Biochemist: The target is a gp53-like domain-containing protein from Enterobacteriaceae: MGRFDQDSSETRIWSPDKKSYIFIQNGIWGAYSINSPAGNIALQLASGGTGAKDAPGARTNLGLGNSATRDVGTTANTVAAGNDSRIVNAVQHSEFTSGPGWVRFPDGTIIQEGTAVVGPLGSPTAISFPIPFTQLGYKVTTSFDQASGSSNDCPSFAVTPQAVNWAYFMSSRTNGVNAGCNWIAVGK

The starting minibinder is: DDDDDMSKDEARNNLPKARSEEKNAEAALAYKGKGVTKADKKITKRNLKDVRKMIKRYKKFLAS

Modelled complex:
């Protein structure tokens, strides 16, 4: 450390090649090059600095993305807080429950599906659902389960809810023969 | 009406539908949550018995 000088403004310690020095003044310290180009020297990343002489350059050299200059907020070009209402109000997969032939949505809506073999006109069949609805207001849609060249008819179906977990199903057939149907039930 | 109107094609098609109906009735009886009355459980037990009779009839018809 044998090469230092000072004047009224600062103390300096010179590099062996005399092309740069570290300095200390009142309230600041740094490094300076007196050769081309002359100016302040940034502390390198390899030496624990940023390699830059301003904040934008420092962020770039550290590999920081644009989130480093964005405020927490709810508008474009902001970063969302972990408790942002757009995040906490999002529907999560864990809020659904399900089983064979049914799914329950987070708001309590249930979709159920299955097949049944039901009686002809005047002879309704009671059909059970895998899980109960909470209300009798559920709706059921049906279709005949045969789209075949050997089918002699295409019956329609009537459904009357009787309980939260079963309903009467009946086909339009008049020949005394049961009909297979597909069904979907939706409600709460 | 006339039992002779049931074909082997109808029995073959309806058997898997009846088996699905059976599984739903079994699930309904296994349900342990709220909202199902004892009367509705009794209806579900009857539904299961009835669909099992239907399955047995279809199997017998298809085997004959």
């Amino acid at each position: 450390m044998g090469r230092f000088d000072q004047d009224s403004s600062e103390t300096r310690i010179w590099s062996p090649d005399k092309k740069s020095y570290i300095f200390i003044q009142n309230g600041i310290w740094g490094a300076y090059s007196i050769n081309s180009p002359a100016g302040n020297i940034a502390l390198q990343l390899a030496s624990g600095g940023t390699g830059a002489k301003d904040a934008p350059g420092a962020r770039t050299n550290l590999g920081l993305g644009n989130s480093a200059t964005r405020d927490v907020g709810t508008t474009a070009n902001t970063v969302a807080a972990g408790n942002d209402s757009r995040i906490v109000n999002a529907v999560q997969h864990s809020e659904f429950t399900s089983g064979p032939g049914w799914v329950r949505f987070p708001d309590g809506t249930i979709i159920q599906e299955g097949t049944a073999v039901v009686g002809p006109l005047g002879s309704p069949t009671a059909i059970s659902f895998p899980i109960p609805f909470t209300q009798l207001g559920y709706k059921v849609t049906t279709s005949f389960d045969q789209a075949s060249g050997s089918s002699n008819d295409c019956p329609s179906f009537a459904v009357t809810p009787q309980a939260v977990n079963w309903a009467y199903f009946m086909s339009s057939r008049t020949n005394g023969v049961n009909a297979g149907c597909n069904w979907i039930a939706v409600g709460k | 009406d006339d039992d002779d109107d049931m074909s082997k094609d109808e029995a073959r098609n309806n058997l898997p539908k009846a088996r699905s109906e059976e599984k739903n009735a079994e699930a309904a009886l296994a349900y342990k949550g709220k909202g199902v009355t004892k009367a509705d459980k009794k209806i579900t037990k009857r539904n299961l018995k009835d669909v099992r009779k239907m399955i047995k009839r279809y199997k017998k018809f298809l085997a004959s």

Structural biologist: All structures and binding effects here are computed, not measured.

Biochemist: The starting design is our reference. Binder A28 grazes target S128, F129 and P130, while I43 rests on target W166. What does A28→E + I43→V do to binding?

Structural biologist: It greatly weakens predicted binding. No reliable pose emerges, so contacts cannot tell us which mutation is responsible.

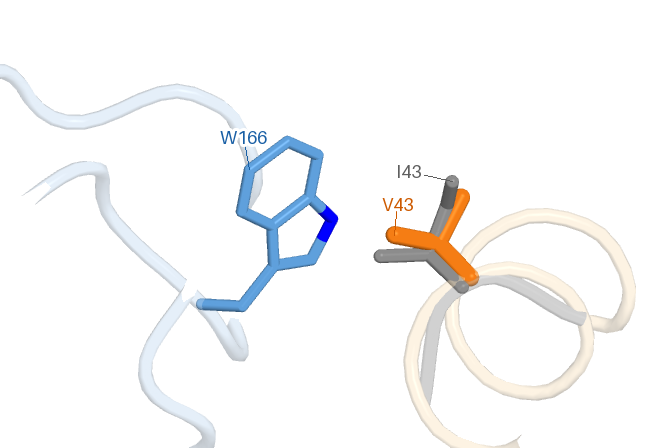
I43→V overlaid on the reference pose by target W166, with the old side chain gray, the new orange and the target blue. Dashes in these pictures mark polar contacts in a single prediction; the description keeps to bonds found in a majority of the models.

Biochemist: Binder A28 sits in helix 1, and loop residue G35 brushes target V164. Is A28→L + G35→A expected to increase affinity?

Structural biologist: No, little change is expected. L28 meets target S128 and N165, and A35 meets P132 and N165, but losses elsewhere may offset this.

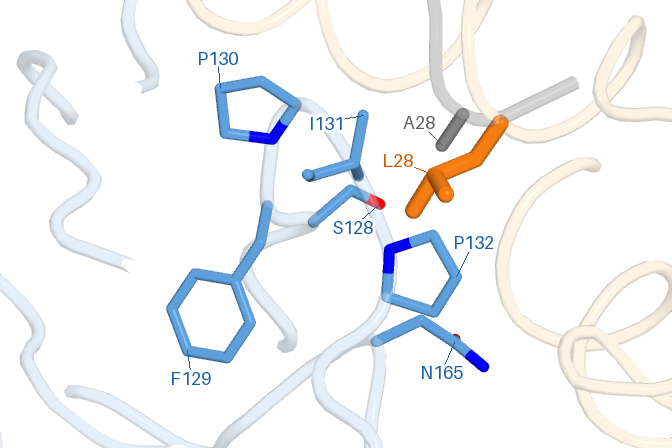
A28→L near target S128, P130 and N165.

Biochemist: In helix 2, binder D40 hydrogen-bonds to target W166, and N47 to target S128. True or false: D40→L + N47→M binds about as well as the reference?

Structural biologist: False; it is predicted to bind far worse, with no dependable pose. Neither hydrophobic replacement can preserve those bonds, a plausible cause.

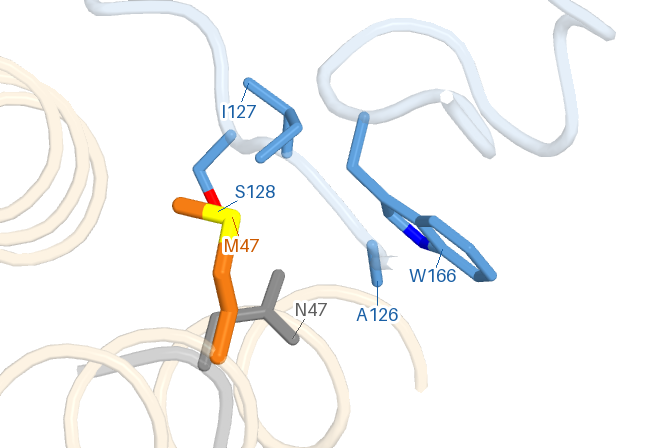
N47→M overlaid on the reference pose near target A126 and S128.

Biochemist: In helix 1, binder D9 skims target S150, while N13 contacts target D145 and Q146. What does D9→E + N13→D do?

Structural biologist: Predicted binding holds steady. E9 stays peripheral, and D13 hydrogen-bonds to target Q146 instead of D145, perhaps an even trade.

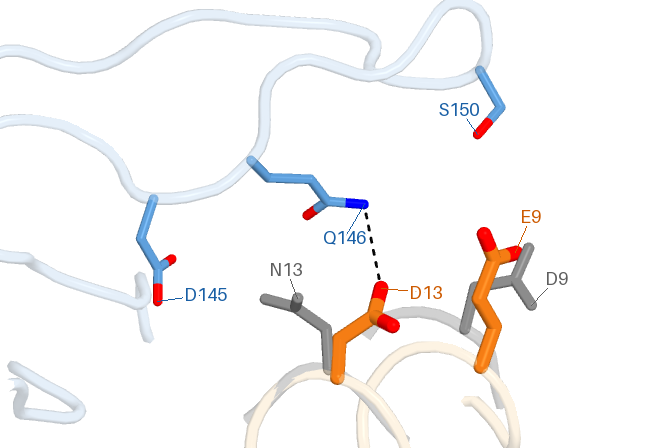
D9→E + N13→D beside target D145, Q146 and S150.

Biochemist: Binder K17 forms a salt bridge with target D145, and E21 hydrogen-bonds to target V117's backbone. Should K17→H + E21→L increase affinity?

Structural biologist: No, a large decrease is expected. The pose becomes uncertain, possibly because helix 1 gives up both polar anchors.

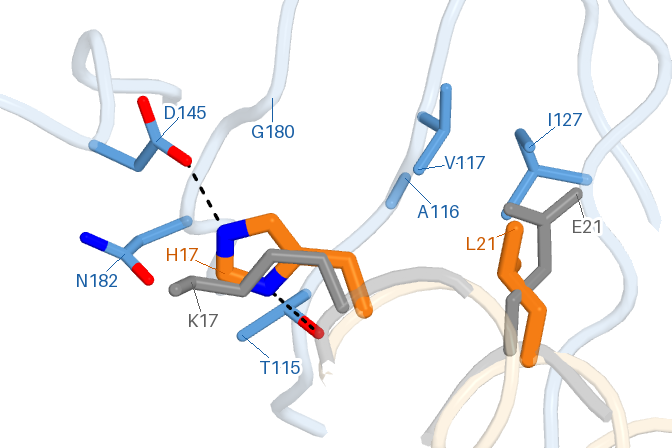
K17→H + E21→L near target T115, V117 and D145.

Biochemist: Binder loop residue D2 has no steady partner, while E10 pairs with target R173's charge. True or false: D2→H + E10→Q matches the reference?

Structural biologist: True, as modelled. H2 only grazes target G176, and Q10 gives up the salt bridge, which therefore seems dispensable.

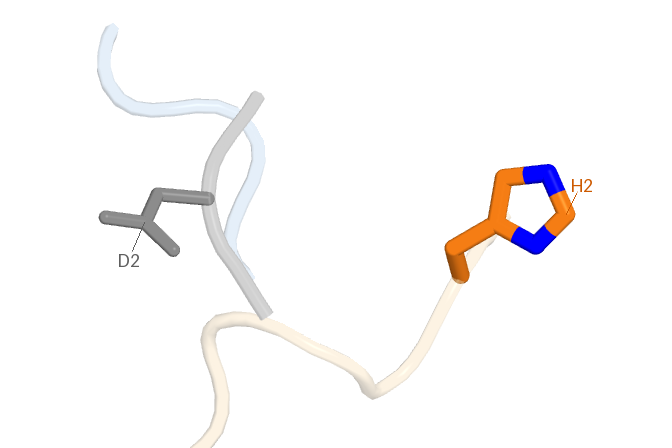
D2→H, with the earlier binder overlaid on the new pose.

Biochemist: Binder A25 lightly touches target S128, and I43 lies against target W166. What does A25→F + I43→F do?

Structural biologist: It sharply weakens modelled binding, leaving no trustworthy pose. Either bulky ring might crowd the interface.

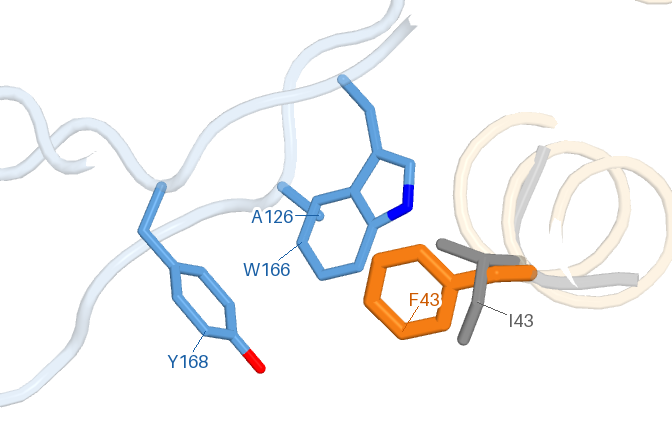
I43→F overlaid on the reference pose near target A126, W166 and Y168.

Biochemist: Binder N24 leans on target P130, and D40 bonds to target W166. Is N24→M + D40→V expected to raise affinity?

Structural biologist: No, a steep drop is expected, without a convincing pose. Losing D40's hydrogen bond is again a suspect, though never tested alone.

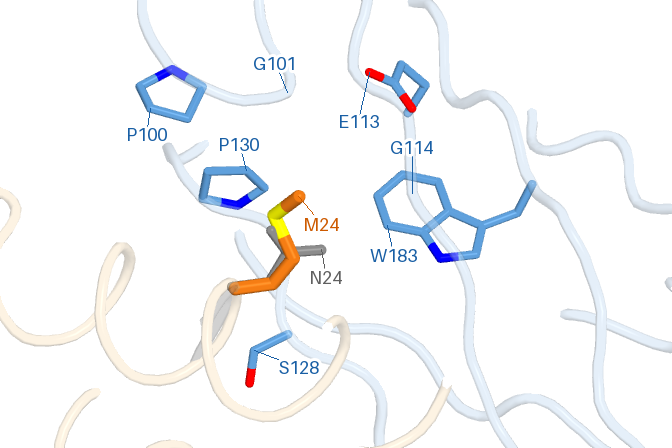
N24→M near target E113, P130 and W183.

Biochemist: In helix 1, binder N14 rests on target V117, and S20 brushes target T115. True or false: N14→Y + S20→N binds like the reference?

Structural biologist: False; it is predicted to bind better and becomes the reference. Y14 covers target V117, N178 and A179 and hydrogen-bonds to N178's backbone. N20 meets target G114 and bonds to T115's backbone. Either the broader packing or the added bonding could help.

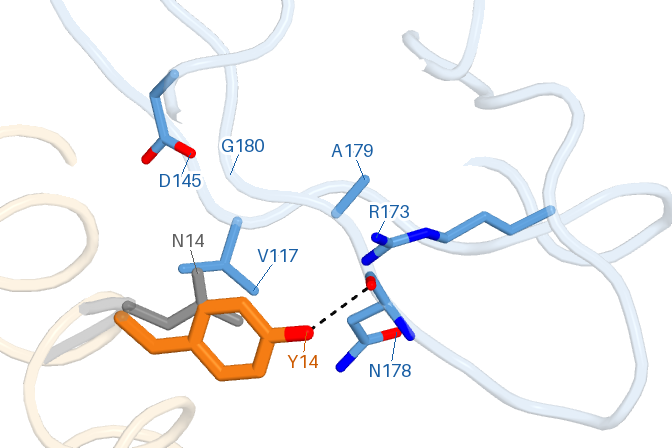
N14→Y beside target V117, N178 and A179.

Biochemist: Binder N13 now touches target Q146, and A28 shares a backbone hydrogen bond with target P130. What does N13→H + A28→S do?

Structural biologist: Nothing notable to predicted binding. H13 hydrogen-bonds to target D145 and S28 to target N165, perhaps merely replacing bonds to water.

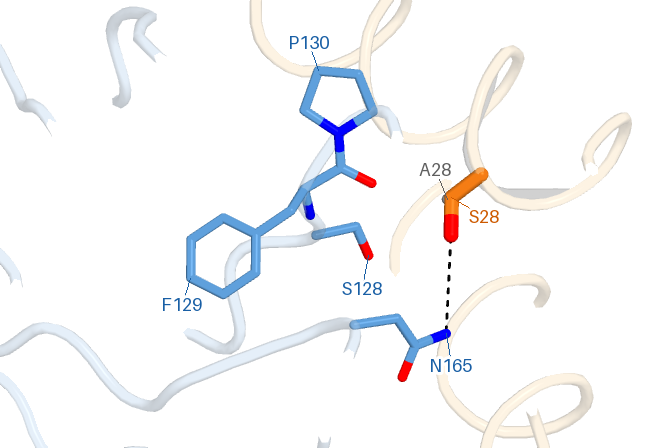
A28→S near target P130 and N165.

Biochemist: Binder P16 grazes target T115, and I43 still contacts target W166. Should P16→R + I43→Q increase affinity?

Structural biologist: Yes, an increase is expected, and both mutations join the reference. Their partners are unchanged, so contacts explain little, although binder D2 now reaches target G176. Removing proline may steady helix 1.

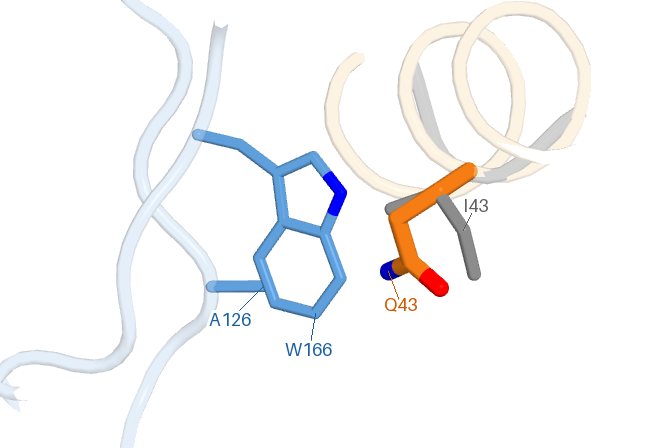
I43→Q beside target A126 and W166.

Biochemist: Binder loop residue D5 lacks a steady contact, and N13 hydrogen-bonds to target D145. True or false: D5→G + N13→Y binds about like the reference?

Structural biologist: True, by prediction. G5 stays unengaged, while Y13 keeps the bond and adds target Q146 and G180. Binder K17 loses packing against D145, possibly cancelling the gain.

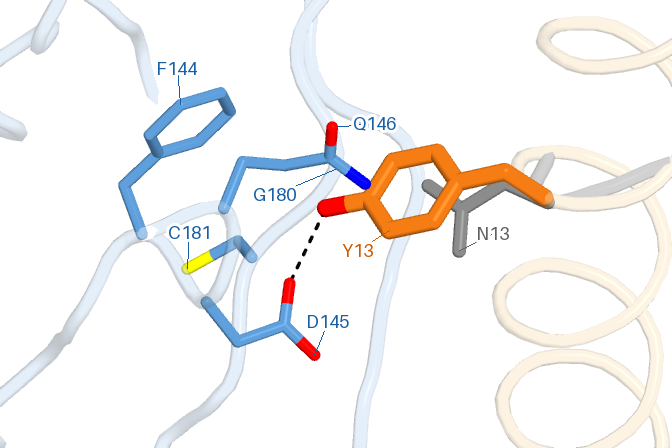
N13→Y near target D145, Q146 and G180.

Biochemist: Binder Y14 bonds to target N178's backbone, and loop residue K34 skims target P132. What does Y14→F + K34→R do?

Structural biologist: Computed binding holds steady. R34 remains marginal. F14 loses the bond but keeps the packing and adds target G180, suggesting the ring matters more than the hydroxyl.

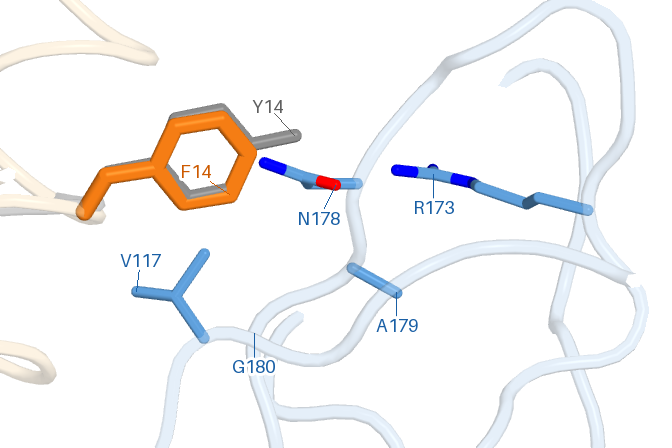
Y14→F beside target V117, N178, A179 and G180.

Biochemist: Binder N13 bonds to target D145, while T44 in helix 2 brushes target S128 and N165. Is N13→Y + T44→V expected to increase affinity?

Structural biologist: No, it should stay about level. Y13 again spreads onto target Q146 and G180, apparently to little benefit, and V44 hardly engages.

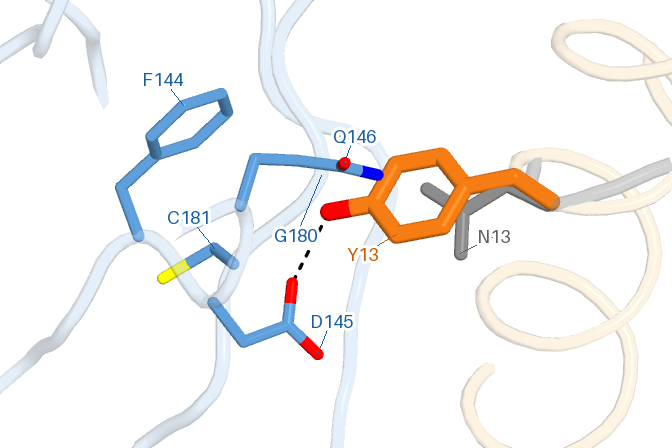
N13→Y among target D145, Q146 and G180.

Biochemist: Binder E21 lies against target A116 and I127 and bonds to V117's backbone; N13 still bonds to target D145. True or false: N13→Y + E21→Q matches the reference?

Structural biologist: True, predicted binding is similar. Y13 behaves as before, and Q21 preserves E21's contacts, so the charge seems unnecessary.

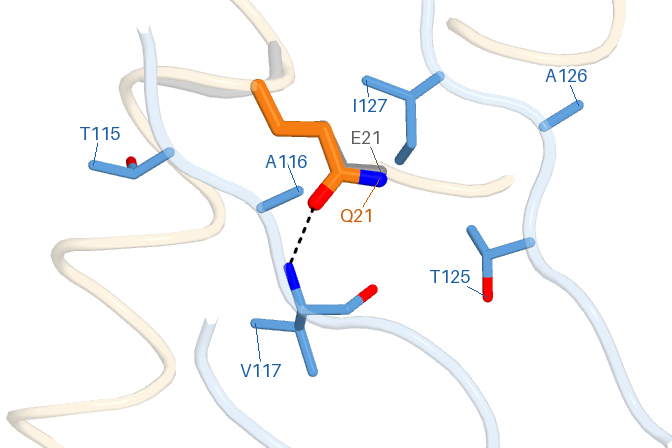
E21→Q beside target A116, V117 and I127.

Biochemist: Binder E21 and D40 hydrogen-bond to target V117 and W166, respectively. What does E21→W + D40→M do?

Structural biologist: It greatly weakens predicted binding. W21 lies on target V117, T125 and I127, and M40 shifts to target V164 and N165. That packing apparently cannot replace the lost bonds.

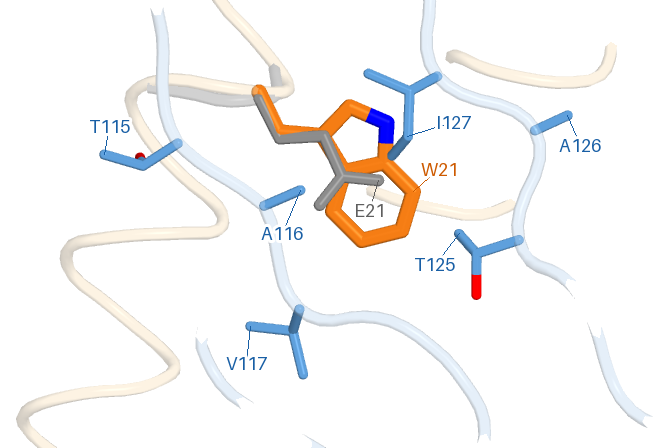
E21→W near target V117, T125 and I127.

Biochemist: Binder N20 hydrogen-bonds to target T115, and loop residue Y31 rests on target P132. Should N20→H + Y31→L increase affinity?

Structural biologist: No, a large decrease is expected. H20 touches target G114 and T115 without hydrogen bonds, and L31 leaves P132, only grazing target P130 and I131. Either loss could be responsible.

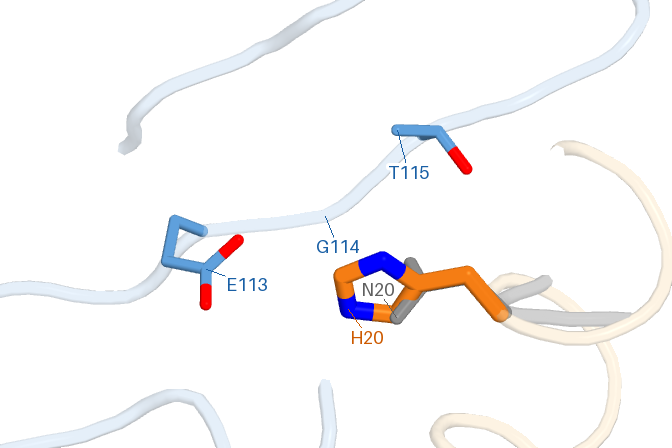
N20→H beside target E113, G114 and T115.

Biochemist: Which design comes out best?

Structural biologist: The one carrying N14→Y + P16→R + S20→N + I43→Q, predicted to bind far better than the start: DDDDDMSKDEARNYLRKARNEEKNAEAALAYKGKGVTKADKKQTKRNLKDVRKMIKRYKKFLAS

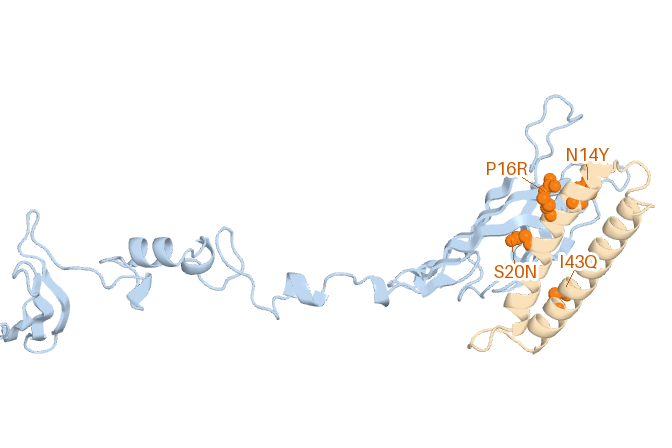
The final complex, with the target pale blue, the binder pale orange and mutated side chains as orange spheres.

Biochemist: What does this target want from a binder?

Structural biologist: Mutations come in pairs, so individual roles are inferred. Along binder helix 1, the predictions favor an aromatic ring at 14 against target V117 and A179, lysine at 17 by target D145, asparagine at 20 bonding to target T115, and glutamate or glutamine at 21 for target V117's backbone. Beyond that, they favor keeping binder Y31 on target P132, D40 on W166 and N47 on S128, and pairing arginine at 16 with glutamine at 43.

Binder positions 2, 5, 9, 10 and 13 appear tolerant. The predictions argue against exchanging the hydrogen-bonding groups at 21 and 40 for hydrophobic ones, placing bulky rings at 25 and 43 together, or combining glutamate at 28 with valine at 43.